# Editing a nanobody against a Prolixibacter cofactor biosynthesis protein

The target is a dinitrogenase iron-molybdenum cofactor biosynthesis domain-containing protein from Prolixibacter: MKTIITSKGSELTALFEKRFGRAAYYCIYDENSESISFIPNEQANAHGGAGTNAAGKMLELGIERIVSGDIGPKAKDVLEKFDVEMISLTDTGQTIEQIIRQLKTK

The starting binder is a 117-residue nanobody: EVQLVESGGGLVQPGGSLRLSCAASGGGGGVKSIGWFRQAPGKEREFVAAIHMKEGVTAYADSVKGRFTISADNSKNTAYLQMNSLKPEDTAVYYCAKLGSLRRDDWGQGTLVTVSS

Structure prediction before any mutation:
């Protein structure tokens, strides 16, 4: 399973970012290979459409699950239609590493 | 390896229509899902529309909803993007891609759409 976690930085110690379309980085956690990588969000500063562009990027990457906080209704519509699971977190004090540990114990 | 060929771009007046094609070939099996993306000069590539080829499920970017329609012909392993009510802001190079690919070489060369009077 490929999971995206929205991140404020490019390292495991970075804090979780609740904004889906405007996050600075996406952390890609691939459960099958146990790999963790970070990619910058090229749309973070877009003047419009950041949420739906981010959703399209998730489809491009073959993402099956998203861990974020604020996913707009237009982005949700795209993601739901293509069976992407969405986990919403309201606690922004966690690091990416802490979130990954929680995903592993499920 | 799957090859994607975009076609159908051109010059069109505002309010006009154009149909793009994305033909997939070279793969042993059918392509599961196809997406259309576009890149205007000086901008990042953005999502336009996606289709699940077999199930017919579609999704659209807000900026094109109600104007663009994505469809599939599974017998030809081809997706189509019908673009109606075109605006100057739709001017871009349009790309199709196999969704779920991590390789950038799965992108086609693109087809240019210019909307201008």
């Amino acid at each position: 399973m490929k999971t995206i976690i929205t991140s404020k930085g490019s390292e495991l110690t970075a804090l979780f970012e609740k904004r889906f379309g405007r996050a600075a980085y996406y952390c890609i956690y691939d459960e099958n290979s146990e790999s963790i990588s970070f990619i910058p969000n090229e749309q973070a500063n877009a003047h419009g459409g950041a949420g739906t562009n981010a959703a399209g990027k998730m489809l491009e990457l073959g993402i099956e699950r998203i861990v974020s906080g604020d996913i707009g209704p237009k982005a949700k519509d795209v993601l739901e239609k293509f069976d992407v699971e969405m986990i919403s977190l309201t606690d922004t004090g966690q690091t990416i590493e802490q979130i990954i540990r929680q995903l592993k114990t499920k | 390896e799957v090859q994607l060929v975009e076609s159908g771009g051109g010059l069109v007046q505002p309010g006009g229509s154009l149909r793009l094609s994305c033909a997939a070939s070279g793969g042993g099996g059918g392509v599961k899902s196809i997406g259309w993306f576009r890149q205007a000069p000086g901008k990042e590539r953005e999502f336009v529309a996606a289709i699940h080829m077999k199930e017919g499920v579609t999704a659209y970017a807000d900026s094109v909803k109600g104007r663009f329609t994505i469809s599939a012909d599974n017998s030809k392993n081809t997706a189509y993007l019908q673009m109606n009510s075109l605006k100057p802001e739709d001017t871009a190079v349009y790309y199709c891609a196999k969704l779920g690919s991590l390789r950038r070489d799965d992108w086609g060369q693109g087809t240019l759409v210019t909307v201008s009077s």

All structures and outcomes here are computed predictions, and none comes from an assay. Numbering runs sequentially along each chain rather than following an antibody scheme.

The site is largely helical. The target's Phe82 meets binder Ser33 of CDR1 and Ala50 and Ala59 of CDR2, while its Lys81 meets Val57 and its Leu59 meets Leu99 of CDR3. In the binder's framework, Phe47 lies against target Gly56, Phe37 and Trp107 flank target Glu60, and Asp62 forms a salt bridge with target Lys74. The starting design is the first running best.

## Ala50Val, His52Leu and Ser101Phe

For the Ala50Val, His52Leu and Ser101Phe variant, predicted binding is far worse. Originally Ala50 rests on the target's Phe82, His52 grazes it, and Ser101 has no consistent partner. The variant has no reliable pose, and no single edit can be blamed.

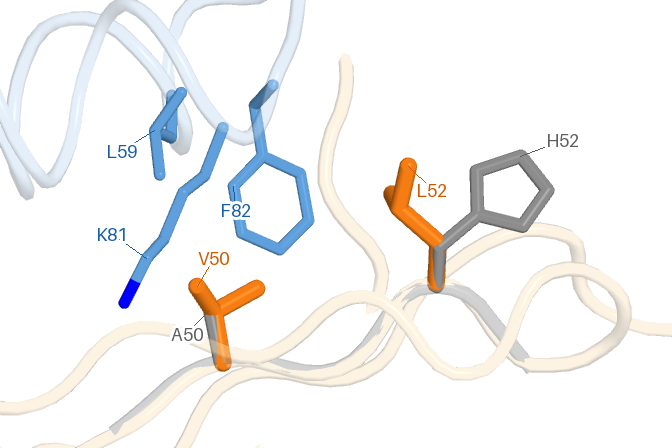
His52Leu and Ala50Val, overlaid on the earlier pose near target Leu59, Lys81 and Phe82, with old side chains gray, new ones orange and target residues blue. The close-ups each come from a single predicted structure, whose polar contacts are dashed; the description keeps to bonds found in a majority of the models.

## Ala50Ile

My prediction is that Ala50Ile greatly weakens binding. A methyl group against the target's Phe82 becomes a branched side chain, and the pose turns uncertain. Both residues are hydrophobic, so I suspect a lack of room.

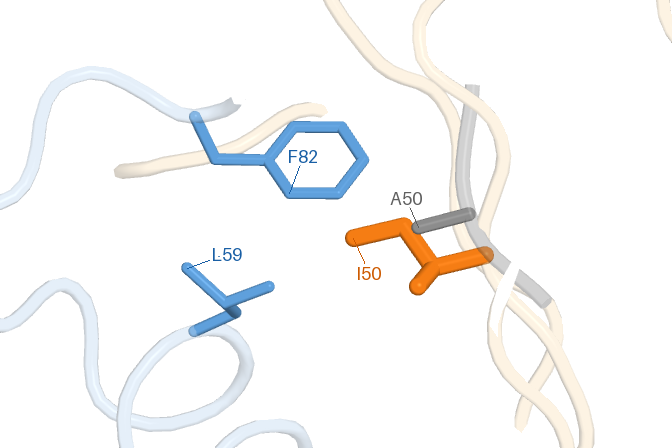
Ala50Ile beside target Leu59 and Phe82.

## Ala50Asn and Leu99Phe

Given Ala50Asn and Leu99Phe, the binder is expected to bind far worse. One edit brings a polar amide to the target's Phe82, the other a rigid ring to its Leu59. Either could disrupt packing, and no clear pose emerges.

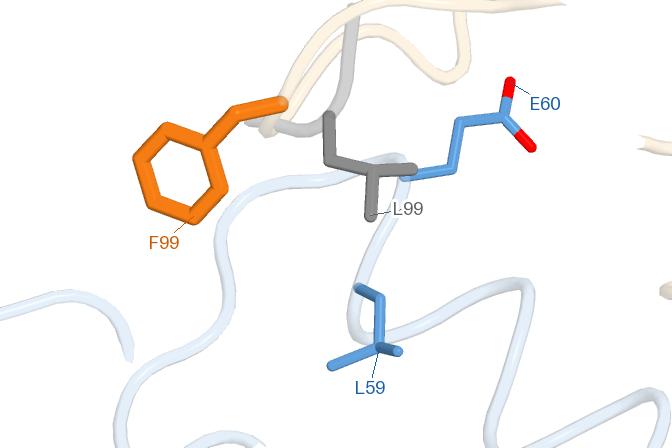
Leu99Phe, overlaid on the earlier pose near target Leu59 and Glu60.

## Val57Ile and Ala59Ser

Val57Ile with Ala59Ser sharply decreases predicted affinity. Val57 lay against the target's Lys81, and Ala59 against its Val78 and Phe82. A hydroxyl may suit that greasy patch poorly, but with the pose unresolved I cannot separate the edits.

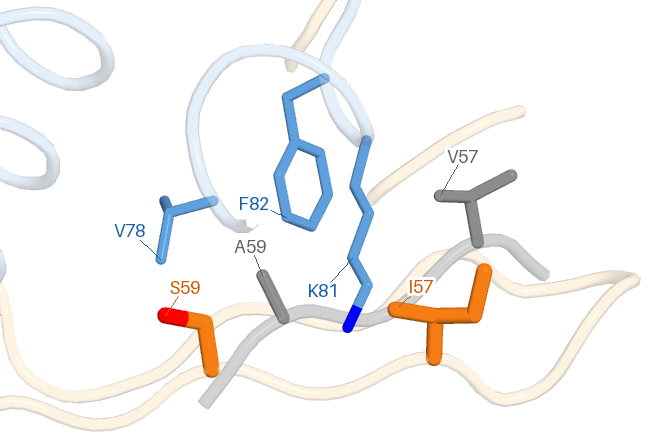
Ala59Ser and Val57Ile near target Val78, Lys81 and Phe82.

## Ala50Tyr and Ile51Val

The predicted outcome for Ala50Tyr with Ile51Val is a large loss of affinity. No dependable pose remains. Ile51 only brushed the target's Phe82, so crowding of that ring by Tyr50 seems the likelier cause.

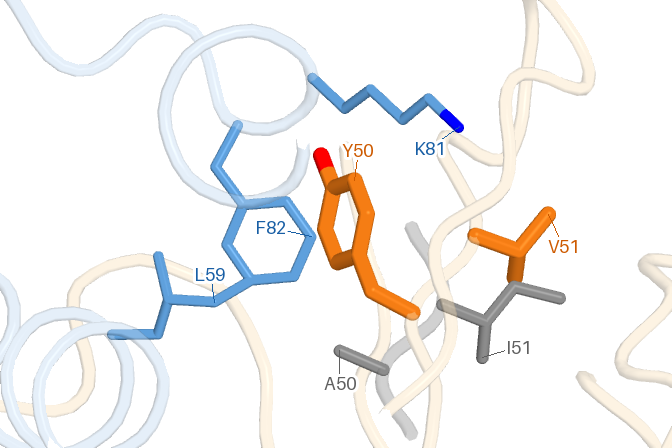
Ala50Tyr and Ile51Val near target Leu59, Lys81 and Phe82.

## His52Phe

The His52Phe variant binds worse in the model. His52 sits at the edge of the target's Phe82, and a more hydrophobic ring there leaves the binder without a settled pose. The old contact is too light to explain why.

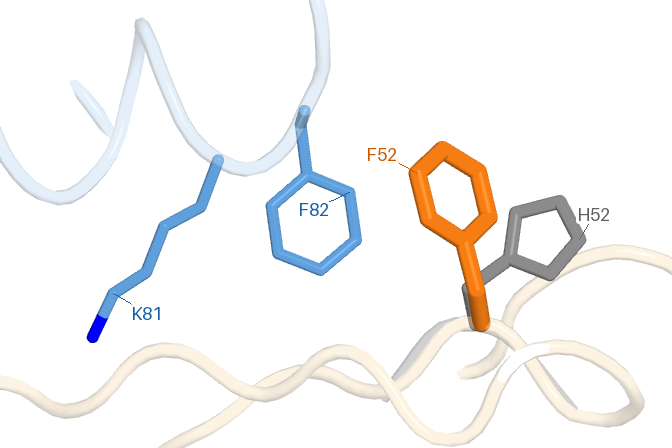
His52Phe beside target Lys81 and Phe82.

## Gly100Leu

I expect Gly100Leu to weaken binding. Gly100 skims the target's Leu59 and Gly62, and with leucine the pose is uncertain. CDR3 may need glycine's small size or backbone freedom here.

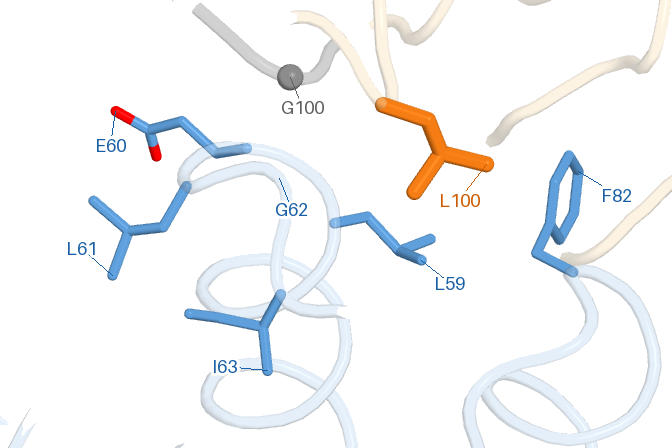
Gly100Leu near target Leu59 through Ile63, and Phe82.

## Ile51Leu, Thr58Asn and Leu99Phe

With Ile51Leu, Thr58Asn and Leu99Phe, the binder is predicted to bind far worse. Ile51 and Thr58 lay lightly on the target's Phe82, and Leu99 more firmly on its Leu59. Phe99 again accompanies an unresolved pose, which is suspicious but not conclusive.

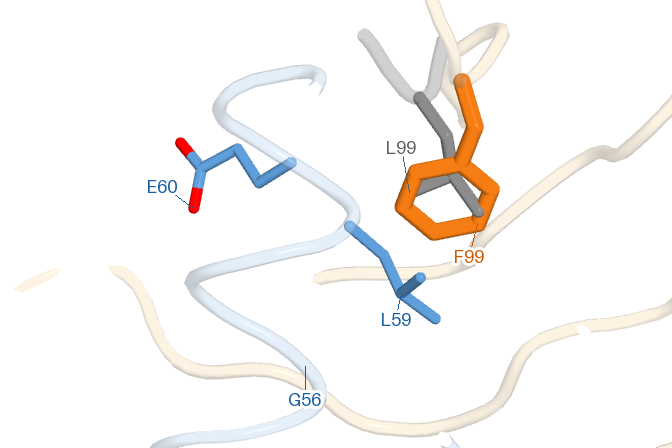
Leu99Phe near target Gly56, Leu59 and Glu60.

## Leu102Pro

Leu102Pro increases predicted affinity and becomes the running best. Leu102 grazed the target's Lys2 and Leu61, while proline holds no steady contact in this model. The contacts do not explain the gain, though proline may stiffen CDR3 in a useful shape.

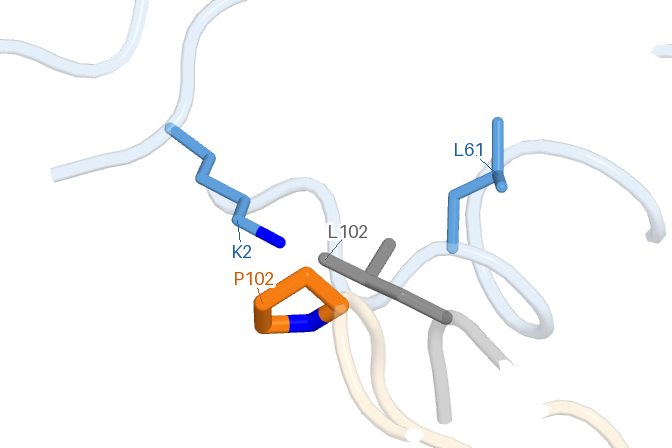
Leu102Pro near target Lys2 and Leu61.

## Val57Thr and Asp105Ser

For Val57Thr with Asp105Ser, the prediction is essentially no change. Threonine is shaped like valine and keeps the packing on the target's Lys81, while neither residue at 105 finds a lasting partner. The running best stands.

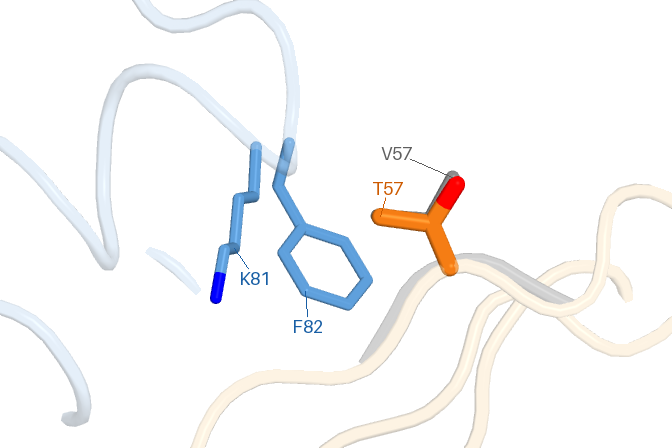
Val57Thr beside target Lys81 and Phe82.

## Ile51Val, Ser101Val and Pro102Arg

The Ile51Val, Ser101Val and Pro102Arg variant is modelled to bind worse. Position 51 still grazes the target's Phe82, position 101 shifts its light touch from target Glu60 to Gly62, and Arg102 gains no partner. Losing proline's rigidity may be the cost.

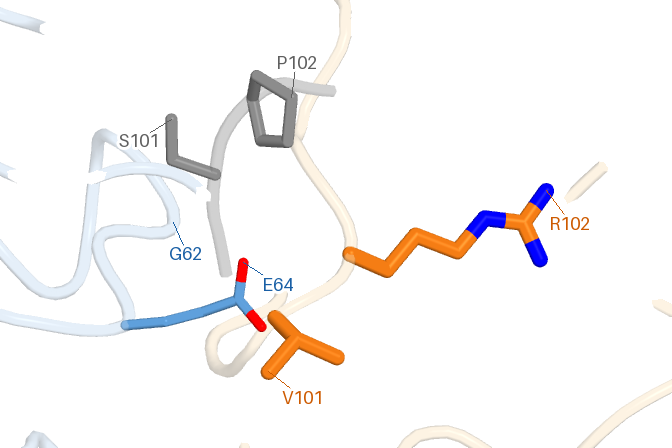
Ser101Val and Pro102Arg near target Gly62 and Glu64, with the old binder overlaid on the new pose.

## Gly28Thr, Ser33Val and Val57Thr

I predict that Gly28Thr, Ser33Val and Val57Thr together weaken binding greatly. Yet Val33 meets the target's Phe82 more fully than serine did, Thr57 stays on its Lys81, and position 28 remains out of contact. The contacts offer no explanation, but an altered CDR1 conformation is possible.

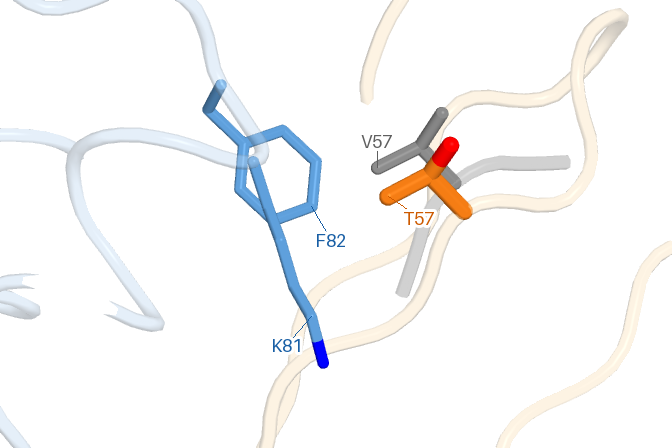
Val57Thr beside target Lys81 and Phe82.

## Glu55Arg and Arg104Pro

Given Glu55Arg and Arg104Pro, the binder is expected to bind better, and both edits join the running best. Glu55 had no partner, whereas Arg55 forms a salt bridge with the target's Asp83. Position 104 makes no steady contact either way, although proline could restrain CDR3, so the credit goes to the pair.

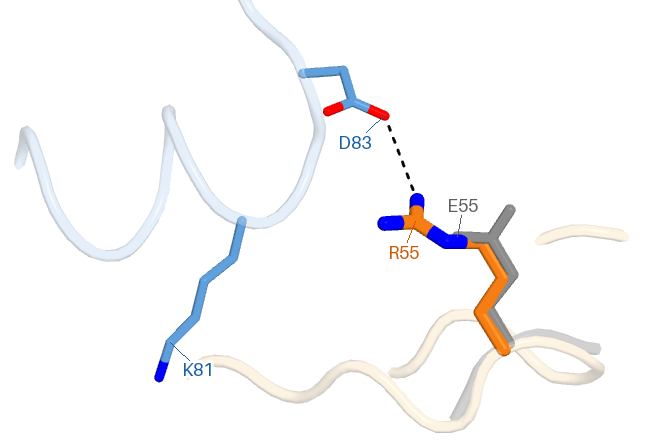
Glu55Arg near target Lys81 and Asp83.

## Val57Ile and Leu99Asn

Val57Ile with Leu99Asn markedly decreases computed affinity. Isoleucine adds bulk at the target's Lys81, asparagine removes a hydrophobic partner for its Leu59, and the pose becomes unreliable. Either edit could be responsible.

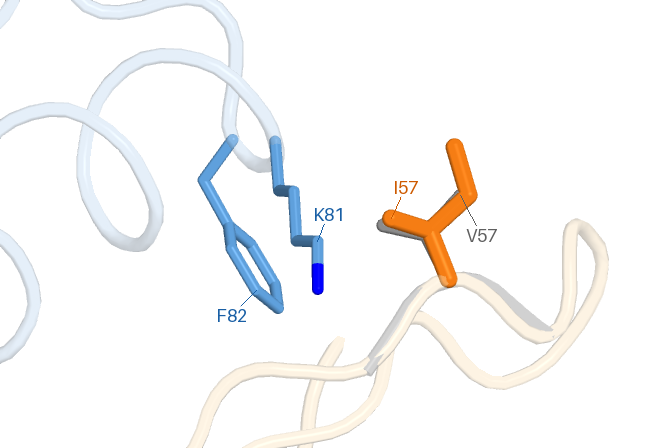
Val57Ile, overlaid on the earlier pose near target Lys81 and Phe82.

## Ala50Val, Val57Glu and Pro102Ala

The predicted outcome for Ala50Val, Val57Glu and Pro102Ala is a loss of affinity. Val50 still meets the target's Phe82, and Glu57 lies on its Lys81 without forming a salt bridge. Pro102 had settled against target Leu61, but alanine only brushes target Lys2.

Elsewhere, binder Ser33 and Arg55 gain contacts with target Phe82 and Lys81, while binder Phe47 loses its hydrogen bond to Asn53, Ala59 its packing on Phe82, and Asp62 its packing on Lys74. Valine can evidently fit at 50, though perhaps by shifting the binder.

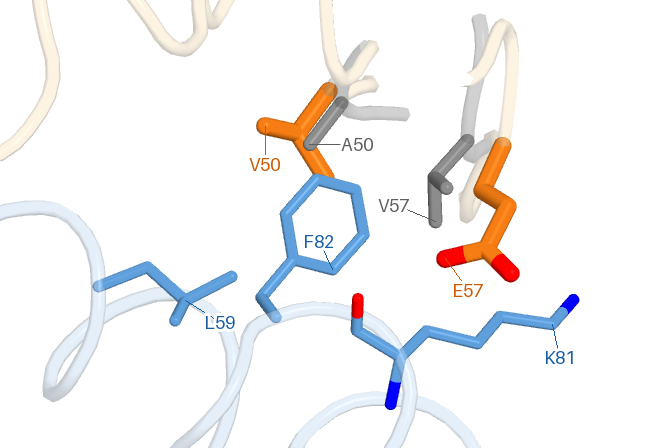
Ala50Val and Val57Glu near target Leu59, Lys81 and Phe82.

## Val57Thr

The Val57Thr variant is predicted to bind about as well as the running best, and is not kept. Packing on the target's Lys81 persists. This suggests that the two CDR1 edits caused the earlier large loss involving Thr57.

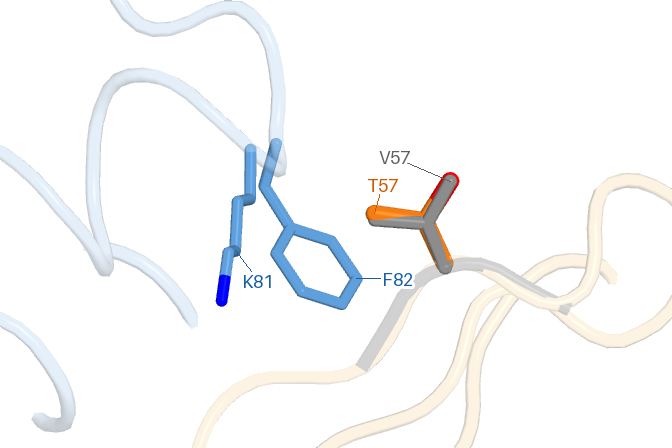
Val57Thr beside target Lys81 and Phe82.

## Ile51Arg and Thr58Trp

I expect Ile51Arg with Thr58Trp to weaken binding severely. Position 51 still skims the target's Phe82, and 58 keeps a backbone hydrogen bond to its Lys81, so the contacts are uninformative. Ile51 usually points into a nanobody's core, where arginine would be disruptive.

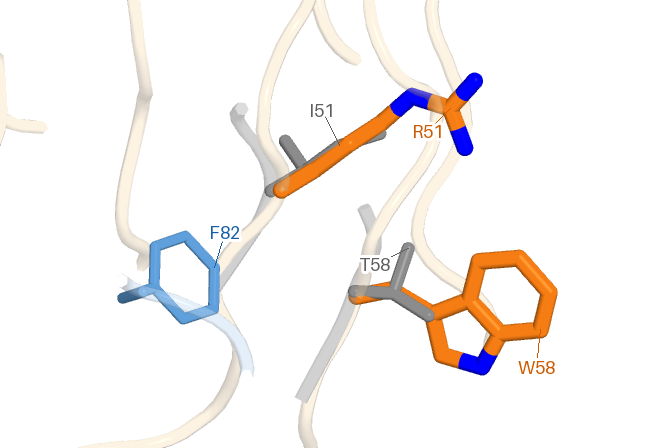
Thr58Trp and Ile51Arg near target Phe82.

## Ser33Tyr, His52Asp and Asp105Ala

With Ser33Tyr, His52Asp and Asp105Ala, the binder is predicted to bind better, giving a new running best. Where serine grazed the target's Phe82, Tyr33 packs against it and hydrogen-bonds to target Asp83. Asp52 touches Phe82 as lightly as histidine did. Ala105, unlike aspartate, rests on the target's Glu60 and makes a backbone hydrogen bond with it. Charge relief may help, although Asp105Ser brought no evident gain.

Binder Lys32 replaces Arg55 in the salt bridge to target Asp83, and binder Phe37 and Ser101 gain packing on target Gly56 and Gly62. Binder Ala59 leaves Phe82, and Gly100 loses a backbone hydrogen bond to target Leu59. No one edit can claim the improvement.

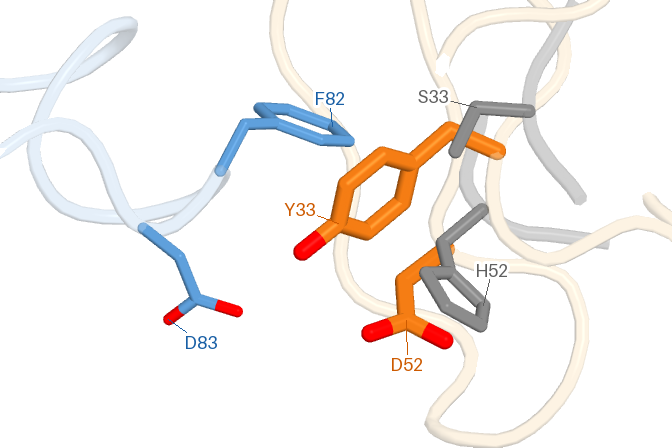
Ser33Tyr and His52Asp near target Phe82 and Asp83.

## Arg103Ser

Arg103Ser leaves predicted affinity about the same and is not carried forward. Both side chains merely brush the target's Leu61 and Gly62, so the charge seems to contribute little.

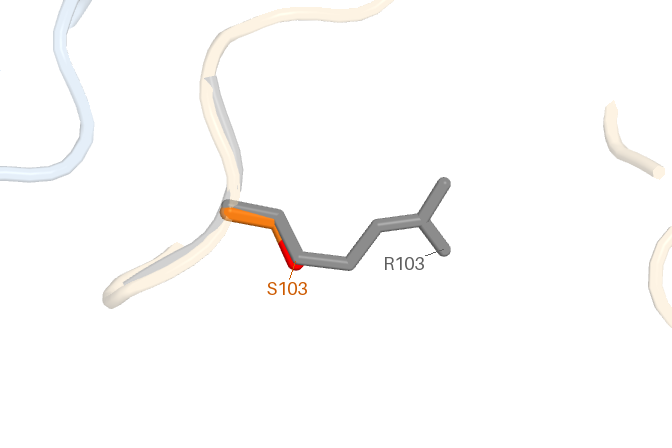
Arg103Ser, with no target residue close enough to be drawn.

## What this target wants

The overall best carries Ser33Tyr, His52Asp, Glu55Arg, Leu102Pro, Arg104Pro and Asp105Ala. It has a confidently modelled interface and is predicted to bind far better than the start.

Its sequence is: EVQLVESGGGLVQPGGSLRLSCAASGGGGGVKYIGWFRQAPGKEREFVAAIDMKRGVTAYADSVKGRFTISADNSKNTAYLQMNSLKPEDTAVYYCAKLGSPRPADWGQGTLVTVSS

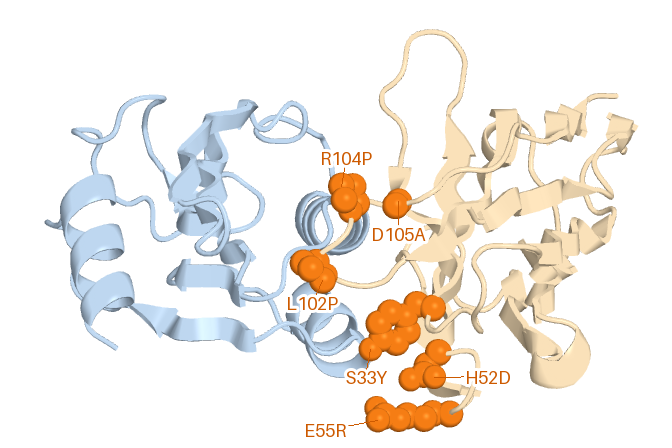
The final complex, with the target pale blue, the binder pale orange and side chains that differ from the start as orange spheres.

Around the target's Phe82, the predictions favor a small alanine at binder position 50 and a tyrosine at 33 that also reaches target Asp83, with a positive side chain nearby to pair with that acid. Valine or threonine at 57 suits target Lys81, Ala59 covers target Val78, and Leu99 covers target Leu59. In CDR3 they favor glycine at 100 and proline at 102, which in the final model contacts target Lys2 and Glu64. Pro104 and Ala105 are favored too, though only in combinations.

The unedited framework supplies the rest: Phe37, Phe47 and Trp107 cover target Gly56 and Glu60, while Arg45 and Asp62 form salt bridges with target Glu60 and Lys74.

The predictions argue against enlarging Ala50 or Gly100 and against phenylalanine at 52. Replacing Ile51, Thr58, Ala59 or Leu99, or putting isoleucine at 57, also looks risky, although those edits were only tried alongside others.